Mutating a nanobody against a cysteine hydrolase

The target is a cysteine hydrolase from Erysipelotrichales, or possibly one domain of it: MKTNLNNMNQILFVVDMVNGFCKEGAMADQSIMHIVKPIQELCEKIKPENRYFIADTHGVNDIEFTAFPQHCVKGEVESEVIDELKPYIQTPIIEKNSTNAFHAMKDHPALKDSEIDAYIITGCCSDICVLQFALTLKTYLNAQNIDKKVIVPKNAIETYNAPGHDAKQMNEVSYNLMKAAGIIVVDELN

The starting nanobody, numbered sequentially rather than by an antibody scheme: QVQLVESGGGSVQAGGSLRLSCAASGYTPSIALLGWFRQAPGKEREGVAALKWIGGKIYYADSVKGRFTVSLDNAKNTVYLQMNSLKPEDTALYYCAAVRLYLRNWKPPEKYDYWGQGTQVTVSA

Computed backbone of the complex, before any changes:
Amino acid sequence: MKTNLNNMNQILFVVDMVNGFCKEGAMADQSIMHIVKPIQELCEKIKPENRYFIADTHGVNDIEFTAFPQHCVKGEVESEVIDELKPYIQTPIIEKNSTNAFHAMKDHPALKDSEIDAYIITGCCSDICVLQFALTLKTYLNAQNIDKKVIVPKNAIETYNAPGHDAKQMNEVSYNLMKAAGIIVVDELN
Amino acid sequence: QVQLVESGGGSVQAGGSLRLSCAASGYTPSIALLGWFRQAPGKEREGVAALKWIGGKIYYADSVKGRFTVSLDNAKNTVYLQMNSLKPEDTALYYCAAVRLYLRNWKPPEKYDYWGQGTQVTVSA
């Protein structure tokens, strides 16, 4: 399904397109880089003030590291947005220390702007940070009786491969869970 | 906590093949690297091969490159070491090991946090 972006007030969230997930480190899978081009194309269609980058950013002793290898430590290269997307950063980066960005931005002005019709969520990982943020944002809007869309373009989200974790399968699971929650999941946005 | 169990060891003539398995259980998302190590009698434990858990990059020691292959079972938390063209010098107790910290140098065994009990491989002339 294609949506005409030229006539909509939309916010674009780019989740965790950081070196620690895309380039190097314990949590990195370079196959994720294929979504960079679709994300760049979306950035070019969205007003600069409506583009928000979310970056996983941790202290060395964060409790999350009991569940995941150490990654994306604040001030280190892993926590930086990848160079391919840095030119599109025009708003303060939203730092999060958990897999669910909503906890870092529930009071953020972007969620309270009555002129915004839709939220577009892109980035990685489809079944973790993207899924958790998308579901939480959608259910937040429902609980507040706010009639705005949450949109996820399949070509602009991705997850990793590991033993017992097949990226293609986990993407499909993520699409189905988001659709079941009333999130608009499309192949691409134009 | 990660638990590792090796299997598939045995005796084979030089030139033969064996496939080792490493079944990982517990909380495997905490793994950064899974490594295969071996220890021959009277020698120190040495790195044979390693798998970066996320992303699947595979590393080999020069002594086994081209003869040994690491592979995965997509349905299970199991990593395999296919050993072909075996030589008497490959005789050793083979271990799988896992580490939570990402290591640029995968070979030092003292850096690994979790170890299996080992499986014996014997290659006769």

All structures and binding outcomes here are computed predictions, and none has been measured in an experiment.

Does Pro29→Val, in the nanobody's CDR1 loop, compromise binding?

Prediction: No, binding is about the same. Proline only grazes target Ala67, Phe68 and Pro69, whereas the branched valine rests against Phe68. Binder Asp73 gains a backbone hydrogen bond with target Gly164, but binder Tyr27 loses its bond to the backbone of target Ala67, so the changes may cancel. The starting design remains the baseline, the best so far and the parent of the next variant.

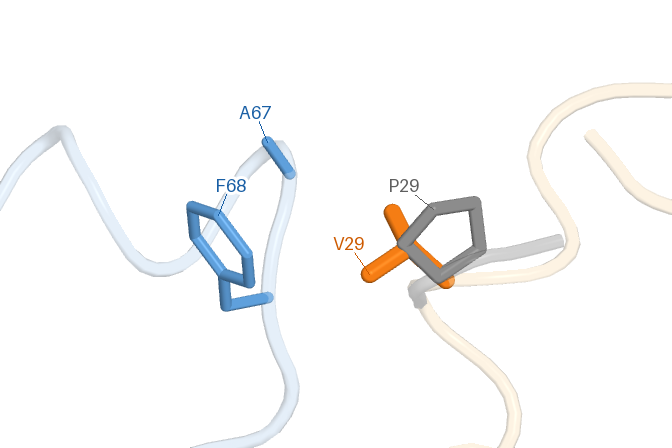
Pro29→Val, with the old side chain in gray, the new one in orange, and target Ala67 and Phe68 in blue. The close-ups each come from a single predicted structure, whose polar contacts are dashed; some don't hold up in repeat predictions, and the text doesn't count them.

Which binds more tightly, the Ser30→Gly/Gly55→Thr variant or the baseline?

Prediction: The baseline, by a wide margin. There, CDR1's Ser30 brushes target Ala67 and Pro69, and CDR2's Gly55 shares a backbone hydrogen bond with target Asn161. The variant cannot be placed reliably on the target. A new glycine could loosen one loop while threonine strains the other, but their effects cannot be separated.

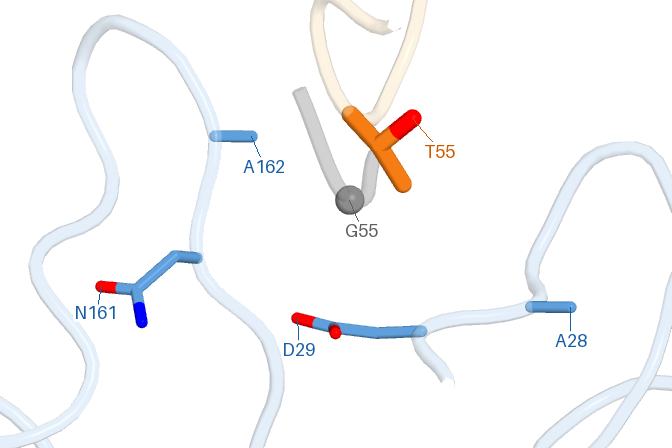
Gly55→Thr, with target Ala28, Asp29, Asn161 and Ala162.

Does binding survive Arg104→Thr, in CDR3, intact?

Prediction: Yes, and it improves. Arginine forms a salt bridge with target Glu24, while threonine makes no lasting contact, so the contacts do not explain the gain. One possibility is that the bridge fails to repay the cost of immobilizing a long, charged side chain and stripping water from it. This variant becomes the baseline.

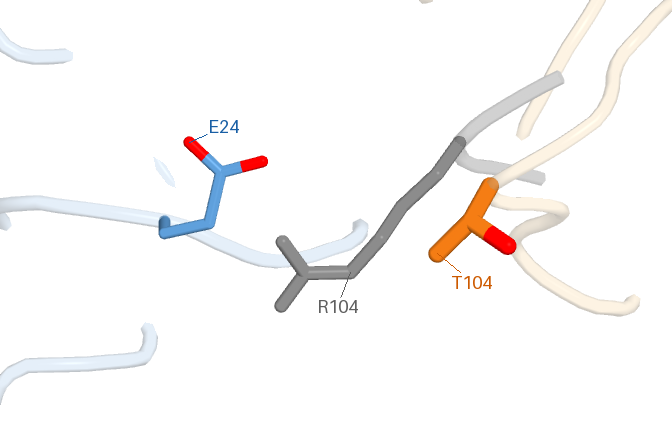
Arg104→Thr, with target Glu24.

Is binding compromised by Ile54→Tyr, in CDR2?

Prediction: No, it is strengthened. Isoleucine lies against target Met27 and Tyr160, and tyrosine keeps both while also reaching Ala26 and Pro69. Its broad ring probably covers this largely nonpolar patch more fully. Elsewhere, binder Pro29 and Leu51 settle against target Phe68 and Pro163 respectively, and binder Ser30 gains a backbone hydrogen bond with target Ala67. Tyr54 is carried forward.

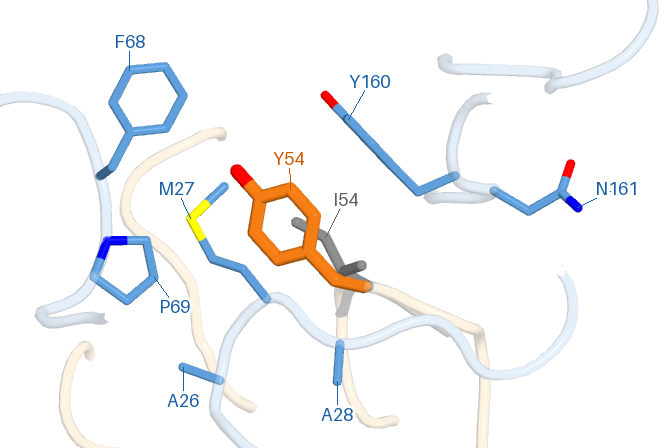
Ile54→Tyr, among target residues including Ala26, Met27, Pro69 and Tyr160.

Between the Tyr54→Pro/Tyr102→Lys variant and the baseline, which holds the target more tightly?

Prediction: The baseline, by far. The variant removes two aromatic rings: Tyr54, spanning target Ala26, Met27, Pro69 and Tyr160, and CDR3's Tyr102, lying over target Gly25 and Ala26. No trustworthy bound arrangement emerges. Losing so much flat packing surface is a plausible cause, although this pair does not show which mutation matters more.

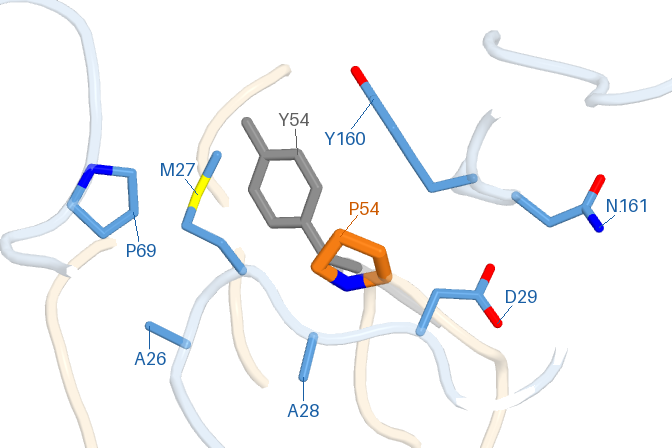
Tyr54→Pro, with target residues including Ala26, Met27, Pro69 and Tyr160.

Does binding come through Trp53→Ser, in CDR2, intact?

Prediction: No, it weakens greatly. Tryptophan sits against target Pro163, a favorable pairing of an aromatic ring with proline, while little serine only skims Asn161, Ala162 and Pro163. Binder Leu51 also loses Pro163, and framework residues Asp73 and Lys76 lose the backbone hydrogen bonds they make with target Gly164 in the baseline. A new contact between binder Ser30 and target Phe68 is apparently poor compensation. Trp53 stays.

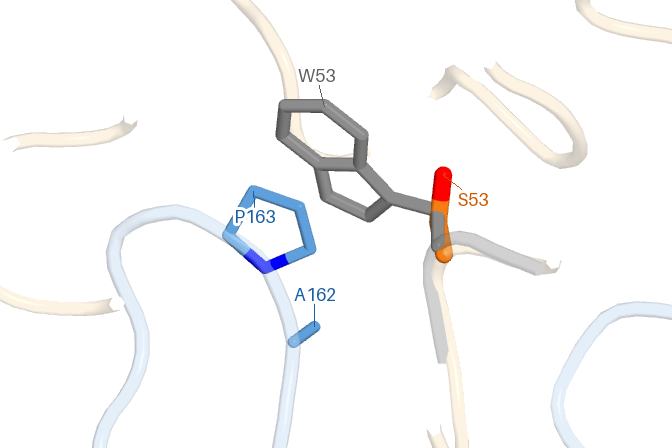
Trp53→Ser, with target Ala162 and Pro163.

Does Pro29→Met/Val99→Thr compromise binding?

Prediction: It doesn't; it strengthens it. Methionine takes over proline's contact with target Phe68, and position 99 in CDR3 has no persistent target contact before or after. Further along CDR3, Arg100 gains a hydrogen bond to the backbone of target Phe68, and Tyr102 now both touches and hydrogen-bonds to target Glu24. The loop may be better seated, though neither mutation can be credited alone. Both join the baseline.

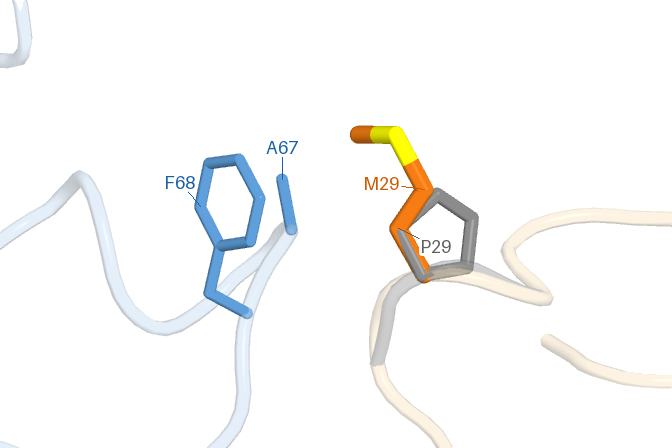
Pro29→Met, with target Ala67 and Phe68.

Which is the tighter binder, the Ala32→Tyr variant or the baseline?

Prediction: The baseline. This CDR1 alanine tucks its methyl group against target Pro69. Tyrosine meets target Ala26 instead, and binder Tyr102 stops packing against target Glu24. The ring is probably too large for alanine's place and disturbs its surroundings when it points elsewhere.

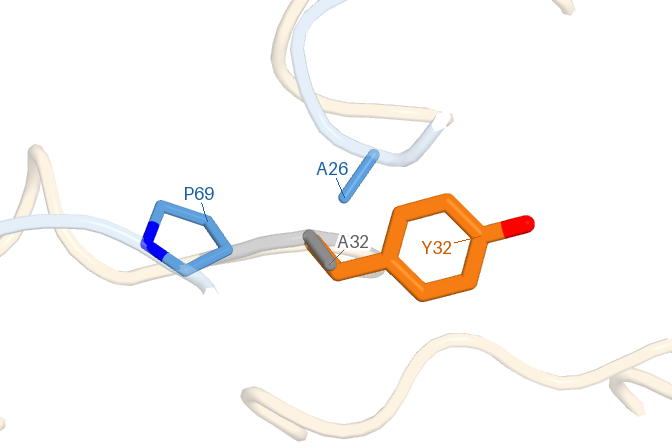
Ala32→Tyr, with target Ala26 and Pro69.

Does binding survive Gly55→Lys intact?

Prediction: No, it weakens. The backbone hydrogen bond with target Asn161 persists, and lysine adds contacts with target Asp29 and Gln30, including a hydrogen bond to the latter. Binder Tyr27 and Arg100 also pick up target Thr66. These additions do not explain a loss. Glycine may allow a backbone shape that is costly for other residues, and the baseline keeps it.

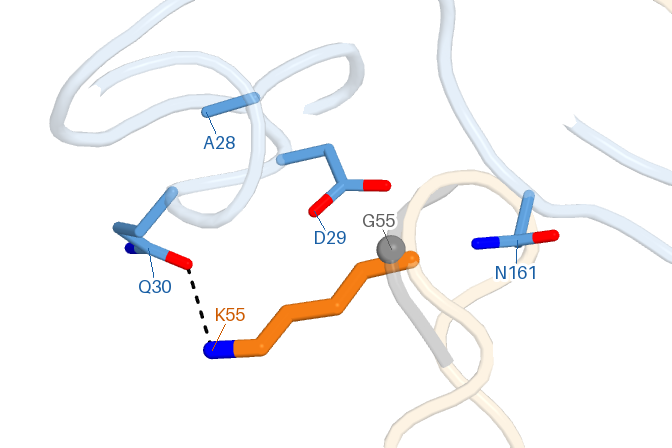
Gly55→Lys, with target Ala28, Asp29, Gln30 and Asn161.

Does Tyr54→Pro on its own compromise binding?

Prediction: Yes, severely. Of tyrosine's target partners Met27, Pro69 and Tyr160, proline retains only Met27. In CDR1, Ser30 loses its backbone bond with target Ala67, and Ala32 slips from target Pro69 to Ala26. Proline seems too compact to bridge the patch, and its rigid backbone may distort CDR2. The variant is set aside.

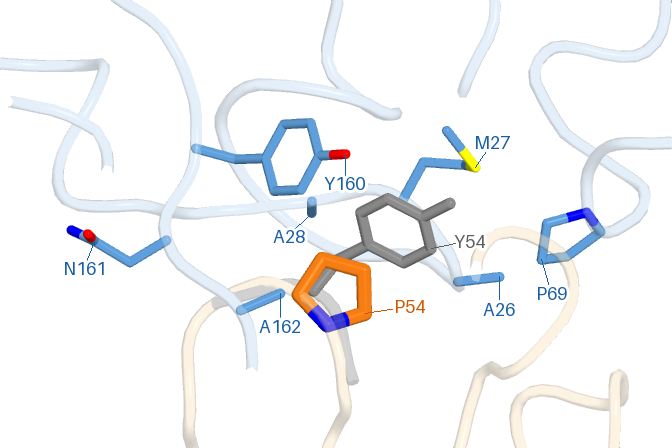
Tyr54→Pro, with target residues including Met27, Pro69 and Tyr160.

Set the Ala32→Glu/Tyr102→Glu variant beside the baseline: which binds more tightly?

Prediction: The baseline, and the gap is large. Binder position 32 trades target Pro69 for Ala26, as it does with tyrosine. Binder Glu102 still touches target Gly25, but gives up Glu24 and Ala26 and lies near the negative charge of target Glu78. Binder Arg100 also loses its bond to target Phe68. Repulsion and lost packing probably both contribute, with each mutation's share unknown.

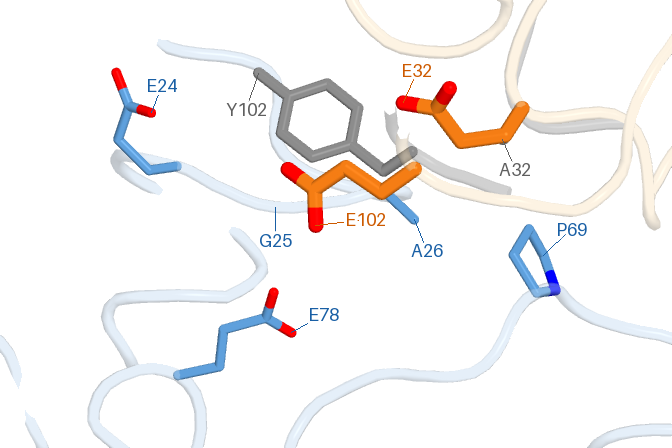
Ala32→Glu/Tyr102→Glu, with target Glu24, Gly25, Ala26, Pro69 and Glu78.

Is binding still intact after Gly55→Leu?

Prediction: No, it weakens sharply. Leucine preserves the backbone bond with target Asn161 and leans on target Asp29. Binder Ser30 gains packing with target Ala67, while binder Arg100 loses its bond to target Phe68. Both a charged and a greasy side chain have now fared poorly here, suggesting that the loop needs glycine's small size or conformational freedom. Gly55 is retained.

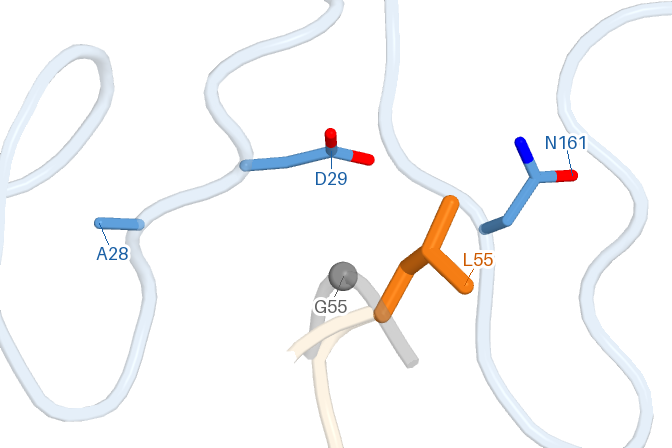
Gly55→Leu, with target Ala28, Asp29 and Asn161.

Does Gly56→Thr, in CDR2, compromise binding?

Prediction: No, binding is essentially unchanged. Glycine hardly reaches target Asn161, whereas threonine lies against both Asn161 and Ala162, and binder Tyr54 regains target Ala26. This position appears to have room for a side chain, but the extra contact brings no clear benefit, so the baseline stands.

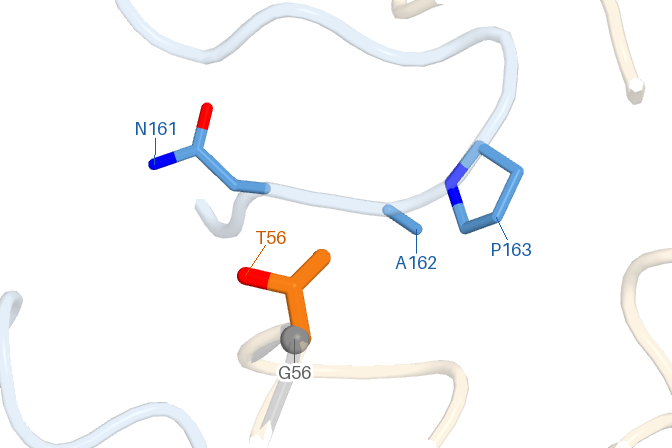
Gly56→Thr, with target Asn161, Ala162 and Pro163.

Which binds the target more tightly, the Leu51→His/Tyr54→Phe variant or the baseline?

Prediction: The baseline does. Histidine touches target Pro163 just as leucine does, and phenylalanine keeps target Met27, Pro69 and Tyr160, so the contacts offer no explanation. The more polar histidine may suit the proline less well, or tyrosine's hydroxyl may matter, but the paired mutations leave this open.

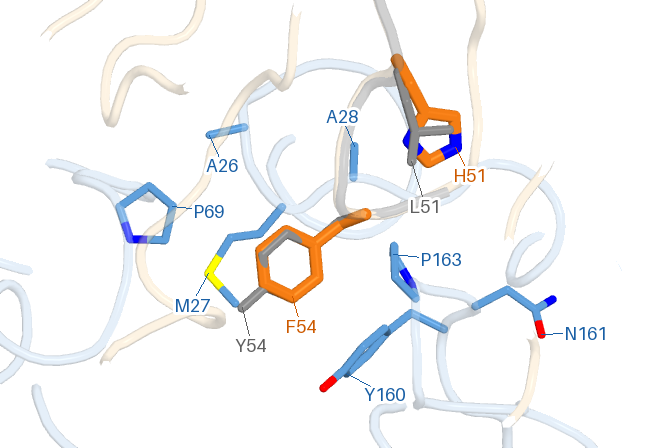
Leu51→His/Tyr54→Phe, with target residues including Met27, Pro69, Tyr160 and Pro163.

Does binding survive Trp53→Val intact?

Prediction: No, it is much weaker. Where tryptophan rests on target Pro163, valine makes only glancing contact with Asn161, Ala162 and Pro163. Binder Asp73 and Lys76 again lose their bonds with target Gly164, and binder Arg100 loses its bond to target Phe68. Since valine and serine both fall far short, hydrophobicity alone seems insufficient, and the large ring probably holds this target loop against the framework. The baseline is unchanged.

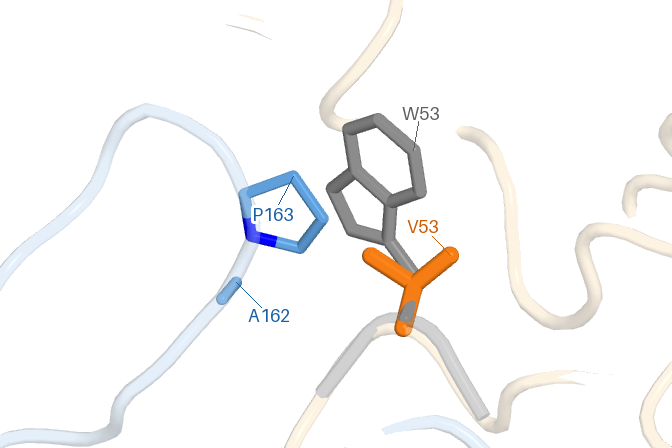
Trp53→Val, with target Ala162 and Pro163.

Is binding compromised by Leu33→Tyr, in CDR1?

Prediction: No, it holds at about the same level. Neither leucine nor tyrosine makes sustained contact with the target, which is probably why added bulk is tolerated here, unlike at neighboring position 32. The mutation is not carried forward.

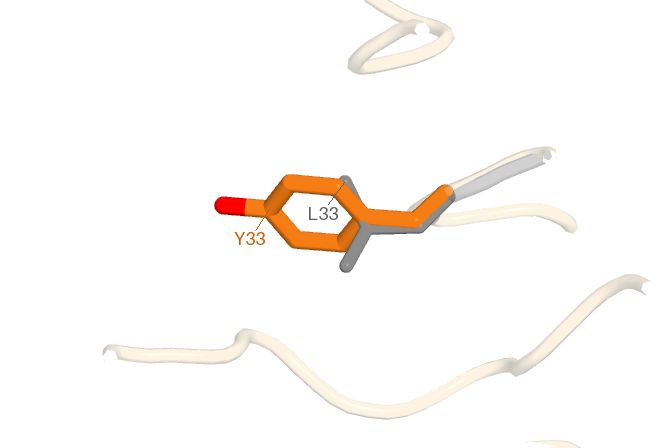
Leu33→Tyr, with no target residue near enough to be drawn.

Of the Met29→Phe/Tyr54→Phe variant and the baseline, which binds more tightly?

Prediction: The baseline. Binder position 29 still meets target Phe68, and position 54 still meets target Met27, Pro69 and Tyr160, leaving no visible cause. Both variants containing Tyr54→Phe lose ground, which hints that the hydroxyl is useful. That mutation is never tested alone, however, and a rigid ring at 29 could also fit less well than flexible methionine.

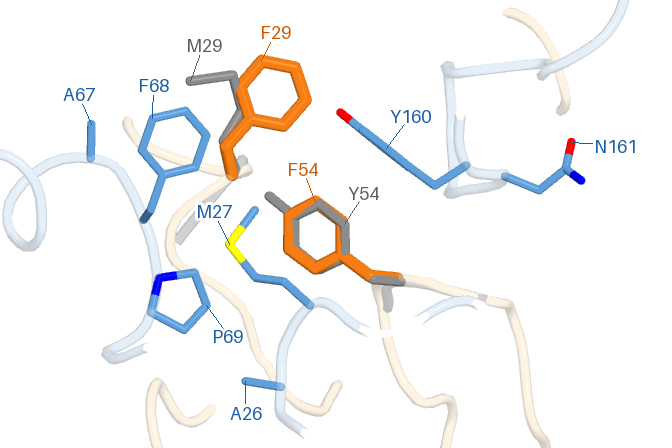
Met29→Phe/Tyr54→Phe, with target residues including Met27, Phe68, Pro69 and Tyr160.

The best design overall carries Pro29→Met/Ile54→Tyr/Val99→Thr/Arg104→Thr. It is predicted to bind far better than the starting nanobody, and its interface is modelled with confidence.

Its sequence is: QVQLVESGGGSVQAGGSLRLSCAASGYTMSIALLGWFRQAPGKEREGVAALKWYGGKIYYADSVKGRFTVSLDNAKNTVYLQMNSLKPEDTALYYCAATRLYLTNWKPPEKYDYWGQGTQVTVSA

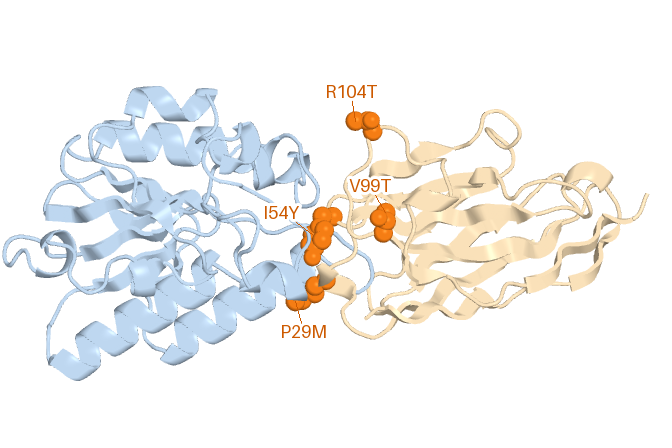
The whole final complex, with the target in pale blue, the binder in pale orange and the side chains that differ from the start as orange spheres.

The predictions favor a binder that lays aromatic rings on this target's loops and hydrogen-bonds to their backbone. In CDR2, that means a large ring at Trp53 for target Pro163, which nonpolar binder residues Leu51, Leu72 and Val79 also touch, and a tyrosine at 54 spanning target Met27, Pro69 and Tyr160. Position 55, bonded to target Asn161, is best left as glycine. Binder Lys52 bonds to the backbone of target Gly25, Ala26 and Ala28, and framework Asp73 and Lys76 to that of target Gly164, though no variant mutates these three.

In CDR1, the predictions favor a small Ala32 against target Pro69 and accept several nonpolar residues at 29 against target Phe68, with methionine doing best in the company of binder Thr99. In CDR3, the favored design has Arg100 bonding to the backbone of target Phe65 and Phe68, Tyr102 covering target Glu24 through Ala26, and threonine rather than arginine at 104.

The changes to avoid are shrinking the binder's rings at 53 or 54, enlarging 32 or 55, and probably placing a negative charge near target Glu78. Extra contacts alone are a poor guide, since predicted binding falls when Lys55 adds them and rises when Thr104 gives up a salt bridge.